The target is a polymorphic toxin type 30 domain-containing protein from Actinomycetes.

Target sequence: MRALKPDPNGGAQKGIEYKRKDPETGNTVRLRVHDKDGTAPEGSNAANGDVYRISIGGRYQDEAGNLYHRQVHNPNSPNYNAAAANRTHIPWPSQHPLPY

Starting nanobody, numbered sequentially along the chain: QVQLVESGGGSVQAGGSLRLSCAASGRTDDIVFMAWFRQAPGKERENVAVIIWDGDRAYYAESVKGRFTISRDNAKNTVYLQMNSLKPEDTAVYYCAAASFENLIRGRGIIYGYWGQGTQVTVSS

Predicted structure:
């Protein structure tokens, strides 16, 4: 596990990344937890508080388990989807109970 | 594969303190997070604190920040919730939960795959 470096462009300033390989697929799995990002779009999860993100093989997961392209947050990419990008920044601690 | 057992619940007057424990057993080497949830009567279960197992980083709901501390005993696979300055609105059943690496990658968004049976905390005025 390692500390995230501060984003020089004013993004998330503090966080941590956990990384491990999935032994079944060889995919790199990343968990990233970071502080509230005051530069994120107004009303977004990242602007409102601390969030976590999970990526599996470079694709980002939302709370329903859907996986999105690594460029989902990039407005200059054909894979851009602002709503999906927001859903992959999951509030921490989670705001929603598990169905368990 | 992982069993969680809470203890330390009870009754206390407002302003008091309690310390909850959650002992983990079984295949605990795959745990990535441990968390405390609570459920008050008539309300949905809410996450109040999370600790990242390897990094000692802890995260709290706003309603408990500054009053509750989650910690772990590195030798005993045990997580604690120290609850100070307790209020009547903290009354709930408190549950310990664990997220494994397997849950993260195969749980389809459901990251807490293991739960304890719960321990009652009652805070009287």
């Amino acid at each position: 596990m390692r500390a995230l470096k501060p984003d020089p462009n004013g993004g998330a300033q503090k966080g941590i990344e956990y990384k491990r390989k999935d032994p079944e697929t060889g995919n790199t799995v990343r968990l990233r937890v970071h502080d509230k990002d005051g530069t994120a779009p107004e009303g977004s999860n990242a602007a409102n508080g601390d969030v976590y993100r999970i990526s599996i093989g470079g694709r980002y997961q939302d709370e329903a388990g859907n996986l999105y392209h690594r460029q989902v947050h990039n407005p200059n990419s054909p894979n851009y989807n602002a709503a999906a990008a927001n859903r992959t920044h999951i509030p921490w601690p989670s705001q929603h109970p598990l169905p368990y | 594969q992982v069993q969680l057992v809470e203890s330390g619940g009870g009754s206390v007057q407002a302003g008091g303190s309690l310390r909850l424990s959650c002992a983990a057993s079984g295949r605990t080497d795959d745990i990535v997070f441990m968390a405390w949830f609570r459920q008050a009567p008539g309300k949905e279960r809410e996450n109040v604190a999370v600790i990242i197992w390897d990094g000692d980083r802890a995260y709290y709901a706003e309603s408990v920040k500054g009053r509750f501390t989650i910690s772990r005993d590195n030798a005993k696979n045990t997580v604690y919730l120290q609850m100070n300055s307790l209020k009547p609105e903290d009354t709930a059943v408190y549950y310990c939960a664990a997220a494994s690496f397997e849950n993260l990658i195969r749980g389809r968004g459901i990251i807490y795959g293991y739960w304890g049976q719960g321990t009652q905390v009652t805070v009287s005025s």

The structures and binding effects described here all come from a model, and experiments could tell a different story.

## Design 1

Arg108Ser and Ile110Val, both in the binder's CDR3, leave predicted binding about the same. Arg108 only grazes the target around Ala64 and Gly65, as does the serine, so there seems little to lose. Val110 finds target Leu98 without evident benefit. The starting nanobody remains the reference for comparison.

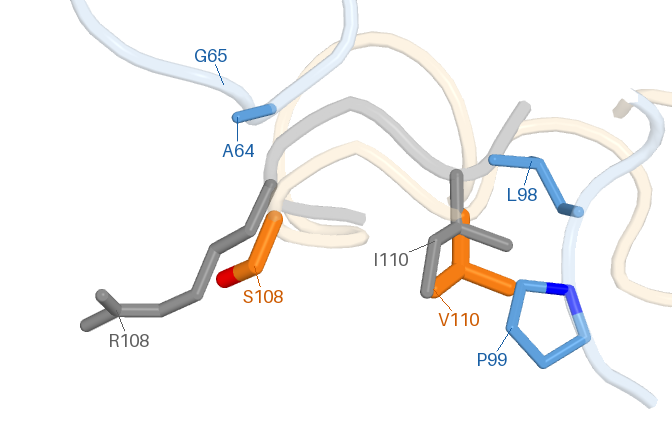
Arg108Ser and Ile110Val, with old side chains gray, new ones orange, and target Ala64, Gly65, Leu98 and Pro99 blue. In every panel, a dashed line is a polar contact in that particular model; only those that persist from model to model count as bonds in the text.

## Design 2

With Tyr59Leu in CDR2 and Ile111Val in CDR3, the nanobody is about as likely to bind, by the model. The pose shifts, and Leu59 keeps target Trp92 while trading Val33 and Pro93 for Asp50. Binder Ile52 also reaches that tryptophan, perhaps compensating, and position 111 stays marginal. Neither edit is kept.

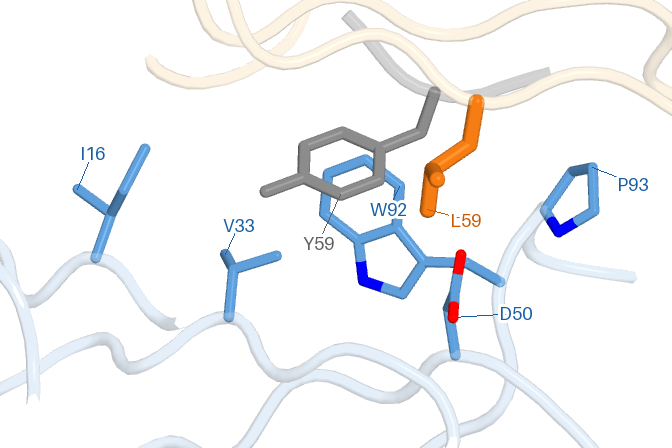
Tyr59Leu beside target Val33, Asp50, Trp92 and Pro93.

## Design 3

Ile52Leu in CDR2 and Ile105Leu in CDR3 are together predicted to boost binding. Leu52 keeps target Met1 and adds Ile16, plausibly because branching farther from the backbone suits that hydrophobic spot. Leu105 retains target Asp22 and Val29, while binder Glu102 no longer sits near the like charge of target Glu24. Either edit could be responsible, and both enter the reference.

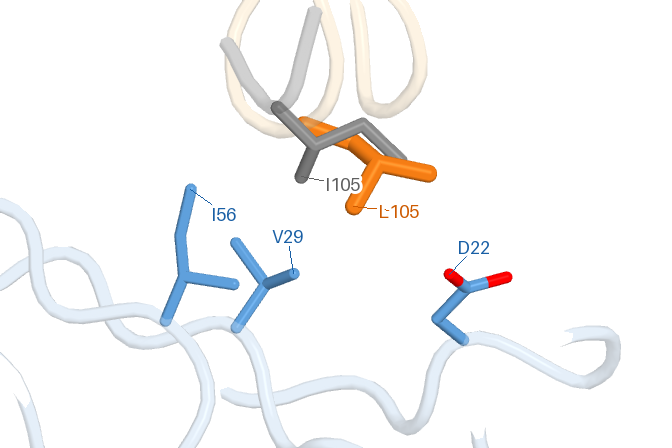
Ile105Leu with target Asp22, Val29 and Ile56.

## Design 4

Phe33Trp in CDR1 and Gly55Asp in CDR2 make binding more likely, by the model. The larger ring stays on target Trp92 and exchanges Leu31 for Tyr52, suggesting a better fit among aromatics. Asp55 meets target Ile16, where glycine had no steady partner. As the pose adjusts, binder Val32 takes over target Leu31, and binder Leu52 trades target Met1 for Val33. The pair is carried forward.

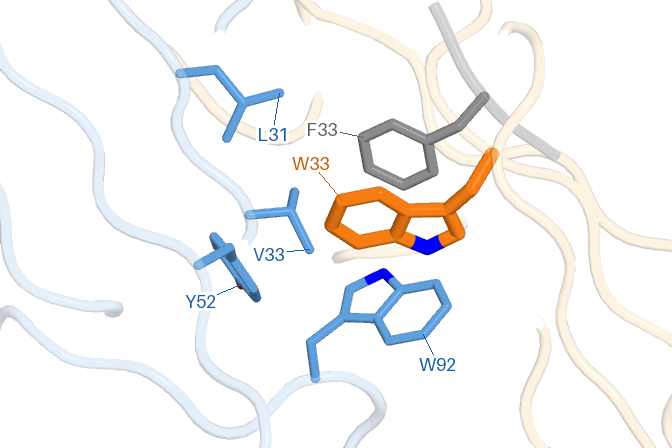
Phe33Trp among target Leu31, Val33, Tyr52 and Trp92.

## Design 5

Combining Tyr59Phe in CDR2 with Arg106Ala in CDR3 is predicted to diminish binding. Either ring at 59 rests on target Pro93, but alanine gives up the arginine's salt bridges to target Asp22 and Glu24. That lost charge pairing is the likelier cause, and the reference stands.

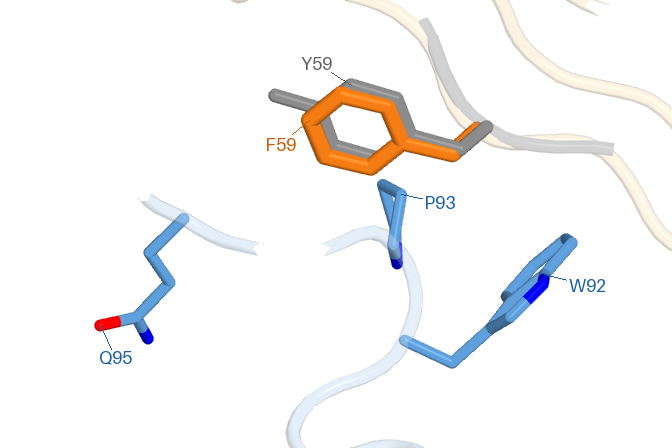
Tyr59Phe near target Trp92, Pro93 and Gln95.

## Design 6

Trp33Phe and Leu52Ile restore two starting residues, and the design is much less likely to bind, by the model. Both still touch target Trp92, but position 33 swaps target Tyr52 for Val33, which position 52 releases. Binder Arg57 also loses its hydrogen bond to the backbone of target Lys14. Shape appears to matter here beyond hydrophobicity, and the reference keeps Trp33 and Leu52.

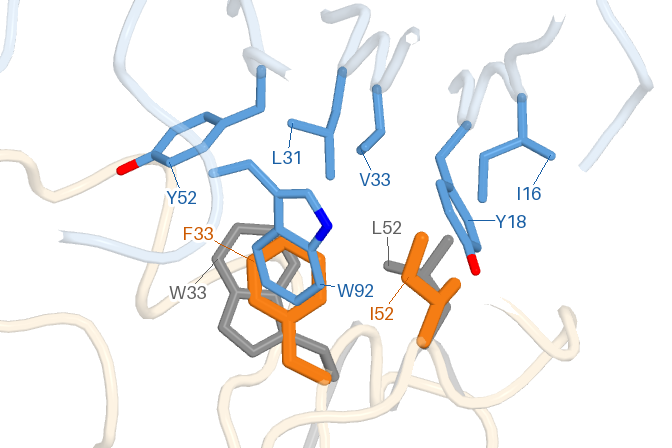
Leu52Ile and Trp33Phe with target Ile16, Val33, Tyr52 and Trp92.

## Design 7

Val32Ala in CDR1 and Leu52Asp in CDR2 are predicted to diminish binding sharply, and are dropped. No reliable pose emerges. In the reference, Val32 covers target Leu31, and Leu52 lies against target Ile16, Val33 and Trp92. Shrinking one side chain and burying a charge with the other would plausibly spoil this nonpolar patch.

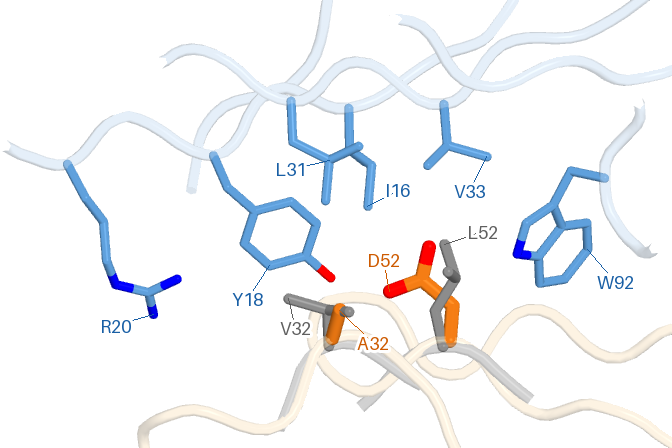
Leu52Asp and Val32Ala laid onto the reference pose, with target Ile16, Leu31, Val33 and Trp92.

## Design 8

Pairing Trp33Phe with CDR3's Leu104Ser makes binding far less likely, by the model. Phe33 again loses target Tyr52. Leu104 had leaned on target Leu31 and Tyr52, with a backbone hydrogen bond to Gln61, whereas the small, polar serine only skims the surface in a shifted pose. Both losses may contribute, and neither edit stays.

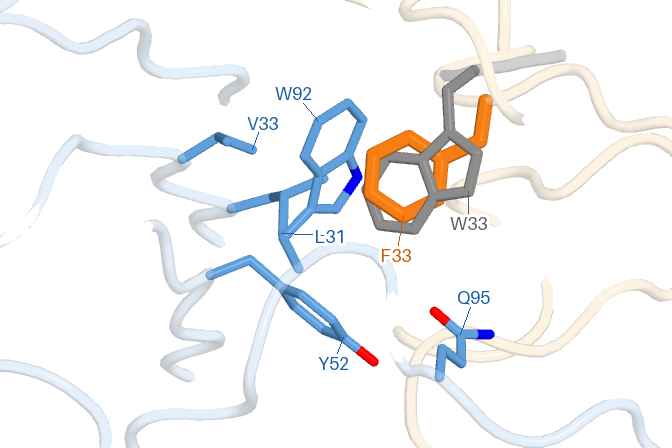
Trp33Phe beside target Leu31, Val33, Tyr52 and Trp92.

## Design 9

Tyr59Leu and Arg106Lys are predicted to diminish binding greatly, so the reference holds. Leu59 keeps target Pro93 and adds Trp92, but lysine, despite its charge, fails to hold target Asp22 and Glu24. Arginine's reach and broad guanidinium group may be needed. Binder Arg57 and Leu104 also lose hydrogen bonds, which could explain a steeper fall than in the design with Ala106.

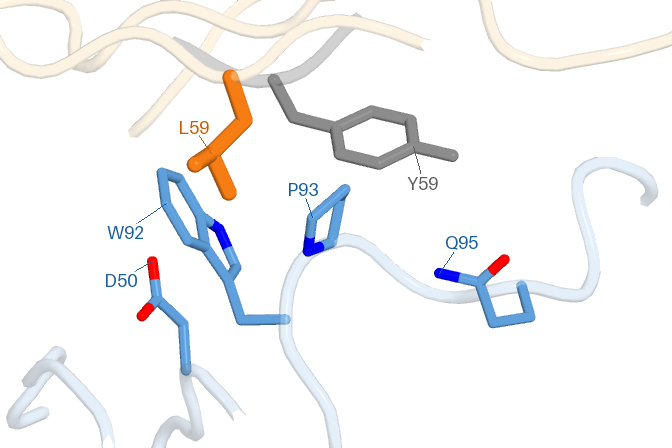
Tyr59Leu with target Asp50, Trp92, Pro93 and Gln95.

## Design 10

Asp54Phe in CDR2 and Ile111Met in CDR3 have little effect on predicted binding. Phe54 meets the same target residues as the aspartate, Met1 and Tyr18. Met111 settles against target Tyr52 and Ser94, which isoleucine only brushed. The contacts do not explain why this extra packing brings no gain. Both edits are left behind.

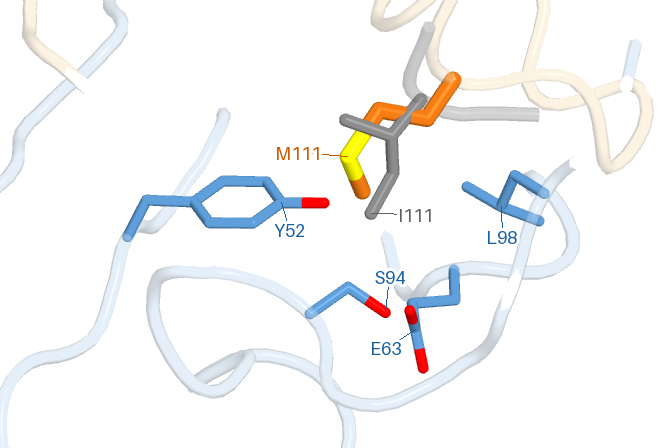
Ile111Met near target Tyr52, Glu63, Ser94 and Leu98.

## Design 11

Val50Thr in CDR2 and Phe101Trp in CDR3 are predicted to boost binding. Threonine, close to valine in shape, stays on target Trp92 and Pro93. Trp101 keeps target Arg20 and Leu31 and spreads across the strands to Tyr18 and Val29. In the binder's framework, Arg45 gains target Pro97, and Asn47 hydrogen-bonds to target Gln95. The broader ring is a tempting explanation, though the edits are not separated. Both join the reference.

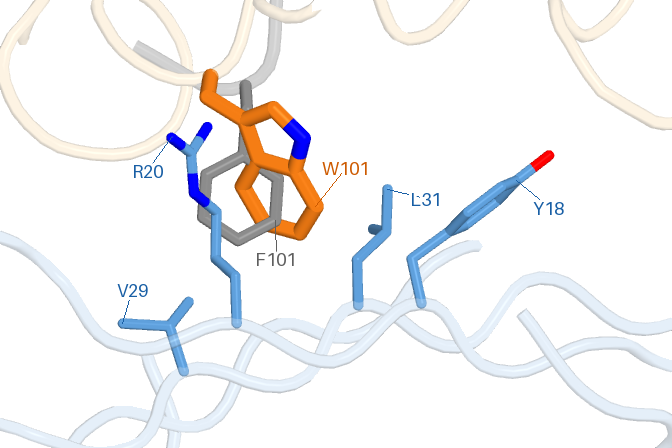
Phe101Trp with target Tyr18, Arg20, Val29 and Leu31.

## Design 12

With Trp33Phe and CDR2's Ala58Pro, the design is far less likely to bind, by the model. The pose moves, Phe33 leaves target Tyr52 for Tyr18 and His96, and the framework loses its packing against target Pro97. Proline forfeits alanine's light touch on target Trp92 and may strain the backbone. The reference is unchanged.

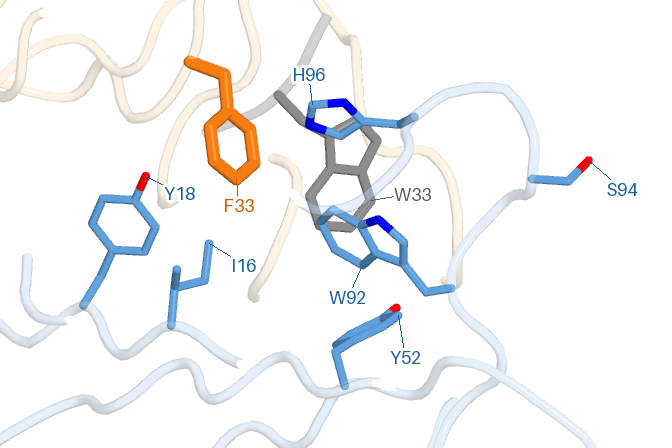
Trp33Phe among target Tyr18, Tyr52, Trp92 and His96.

## Design 13

Thr50Arg in CDR2 and Gly109Pro in CDR3 are predicted to diminish binding severely, and are discarded. The model cannot place this binder with confidence. Arginine is probably too bulky for threonine's place against target Trp92 and Pro93. Proline, rigid and lacking an amide hydrogen, could disrupt the main-chain hydrogen bond between Gly109 and target Glu63.

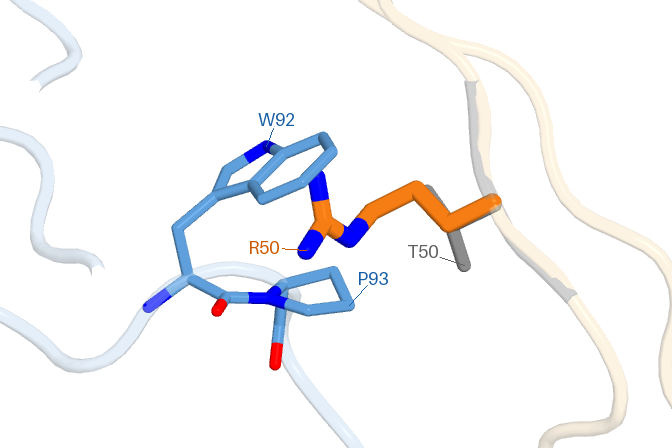
Thr50Arg laid onto the reference pose beside target Trp92 and Pro93.

## Design 14

The CDR3 edits Leu105Ile and Ile110Asn leave the nanobody much less likely to bind, by the model. Position 105 gives up packing on target Val29 and Ile56 for a backbone hydrogen bond to Gln61. Position 110 leaves target Pro99 and scarcely reaches His96. The pose shifts, and the lost hydrophobic contact seems to outweigh the new bond. Neither edit is adopted.

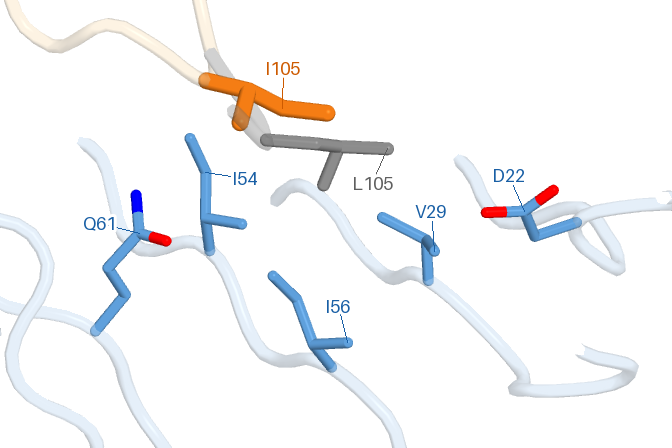
Leu105Ile with target Val29, Ile54, Ile56 and Gln61.

## Design 15

Leu52Ile with Leu104Gly is predicted to diminish binding steeply, leaving the reference in place. Without a dependable pose, the explanation is tentative. Glycine removes the side chain lying on target Tyr52 and Ile54 and may loosen CDR3, while isoleucine may fit less well against target Ile16, Val33 and Trp92.

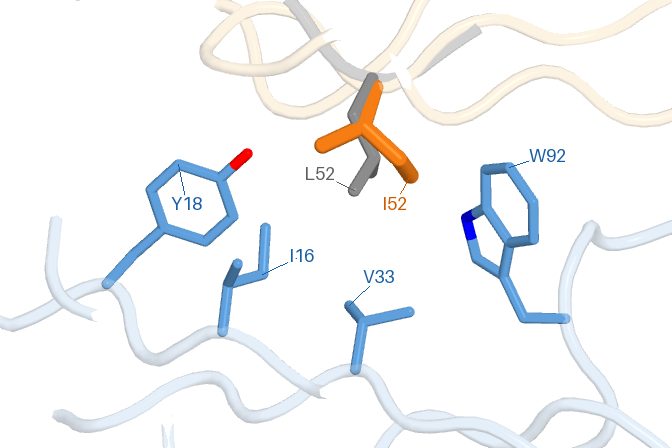
Leu52Ile laid onto the reference pose, with target Ile16, Tyr18, Val33 and Trp92.

## Design 16

Trp33Phe and Trp101Phe make binding far less likely, by the model, and are not kept. Their own contacts do not explain this, since both smaller rings retain their target partners, including Tyr52. The framework, however, loses target Pro97 and the hydrogen bond to target Gln95. The tryptophans may fill the space better or help seat the whole nanobody.

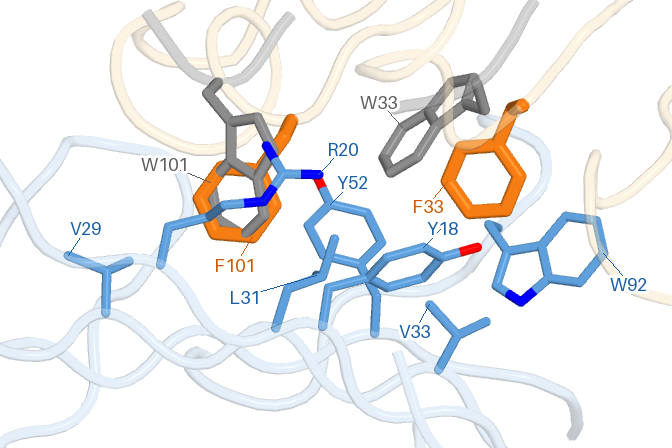
Trp101Phe and Trp33Phe with target Tyr18, Arg20, Leu31, Tyr52 and Trp92.

## Design 17

Trp101Tyr and Ile110Asp, both in CDR3, are predicted to diminish binding heavily, and the reference stays. No trustworthy pose results. Tyrosine would bring a smaller ring and a hydroxyl toward target Val29 and Leu31, and aspartate would put a charge where isoleucine meets target Pro99. Either could be costly.

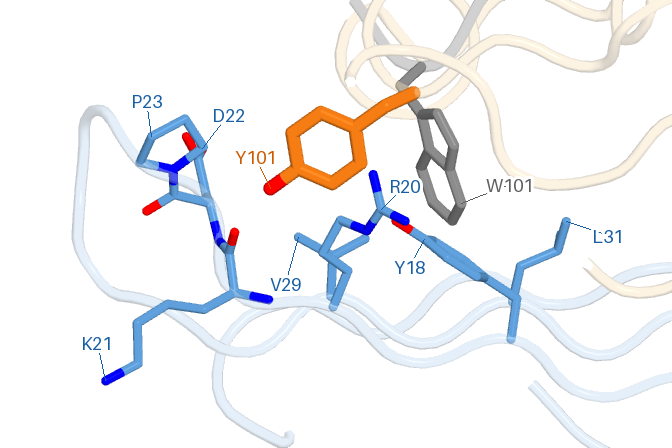
Trp101Tyr laid onto the reference pose, with target Tyr18, Arg20, Val29 and Leu31.

## What the target wants

Design 11 is the best overall and, by the model, far more likely to bind than the start. It carries Phe33Trp, Val50Thr, Ile52Leu, Gly55Asp, Phe101Trp and Ile105Leu.

Final sequence: QVQLVESGGGSVQAGGSLRLSCAASGRTDDIVWMAWFRQAPGKERENVATILWDDDRAYYAESVKGRFTISRDNAKNTVYLQMNSLKPEDTAVYYCAAASWENLLRGRGIIYGYWGQGTQVTVSS

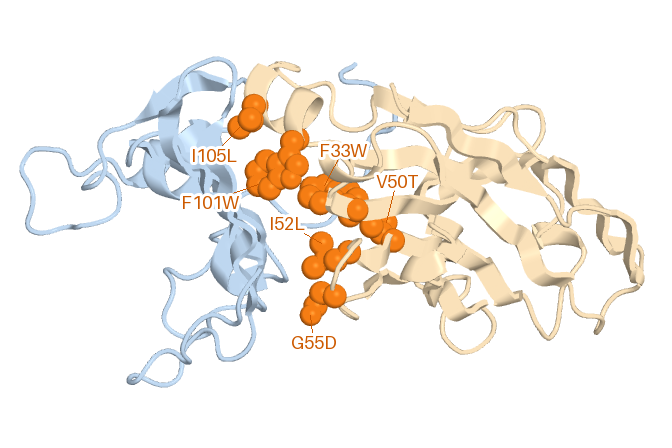
The final complex, target pale blue and binder pale orange, with side chains that differ from the start as orange spheres.

The predictions favor broad hydrophobic coverage of the target's strands and its Trp92 loop, though paired edits leave each residue's share uncertain. They prefer tryptophan at binder position 33, against target Tyr52 and Trp92, and at 101, across target Tyr18, Arg20, Val29 and Leu31. Leucines suit binder positions 52, 104 and 105, with a compact residue at 50 and a nonpolar one at 110.

Around that core, the favored design pairs binder Arg106 with target Asp22 and Glu24, binder Asp30 with target Arg20, and binder Arg57 with target Asp50. It also preserves the backbone hydrogen bonds of binder Leu104 and Gly109, and framework contact with target Gln95 and Pro97. Binder positions 54, 108 and 111 look more forgiving.

The predictions argue against shrinking the tryptophans or Leu104, exchanging leucine for isoleucine at 52 or 105, placing charge at 50, 52 or 110, introducing proline at 58 or 109, and replacing Arg106, even with lysine.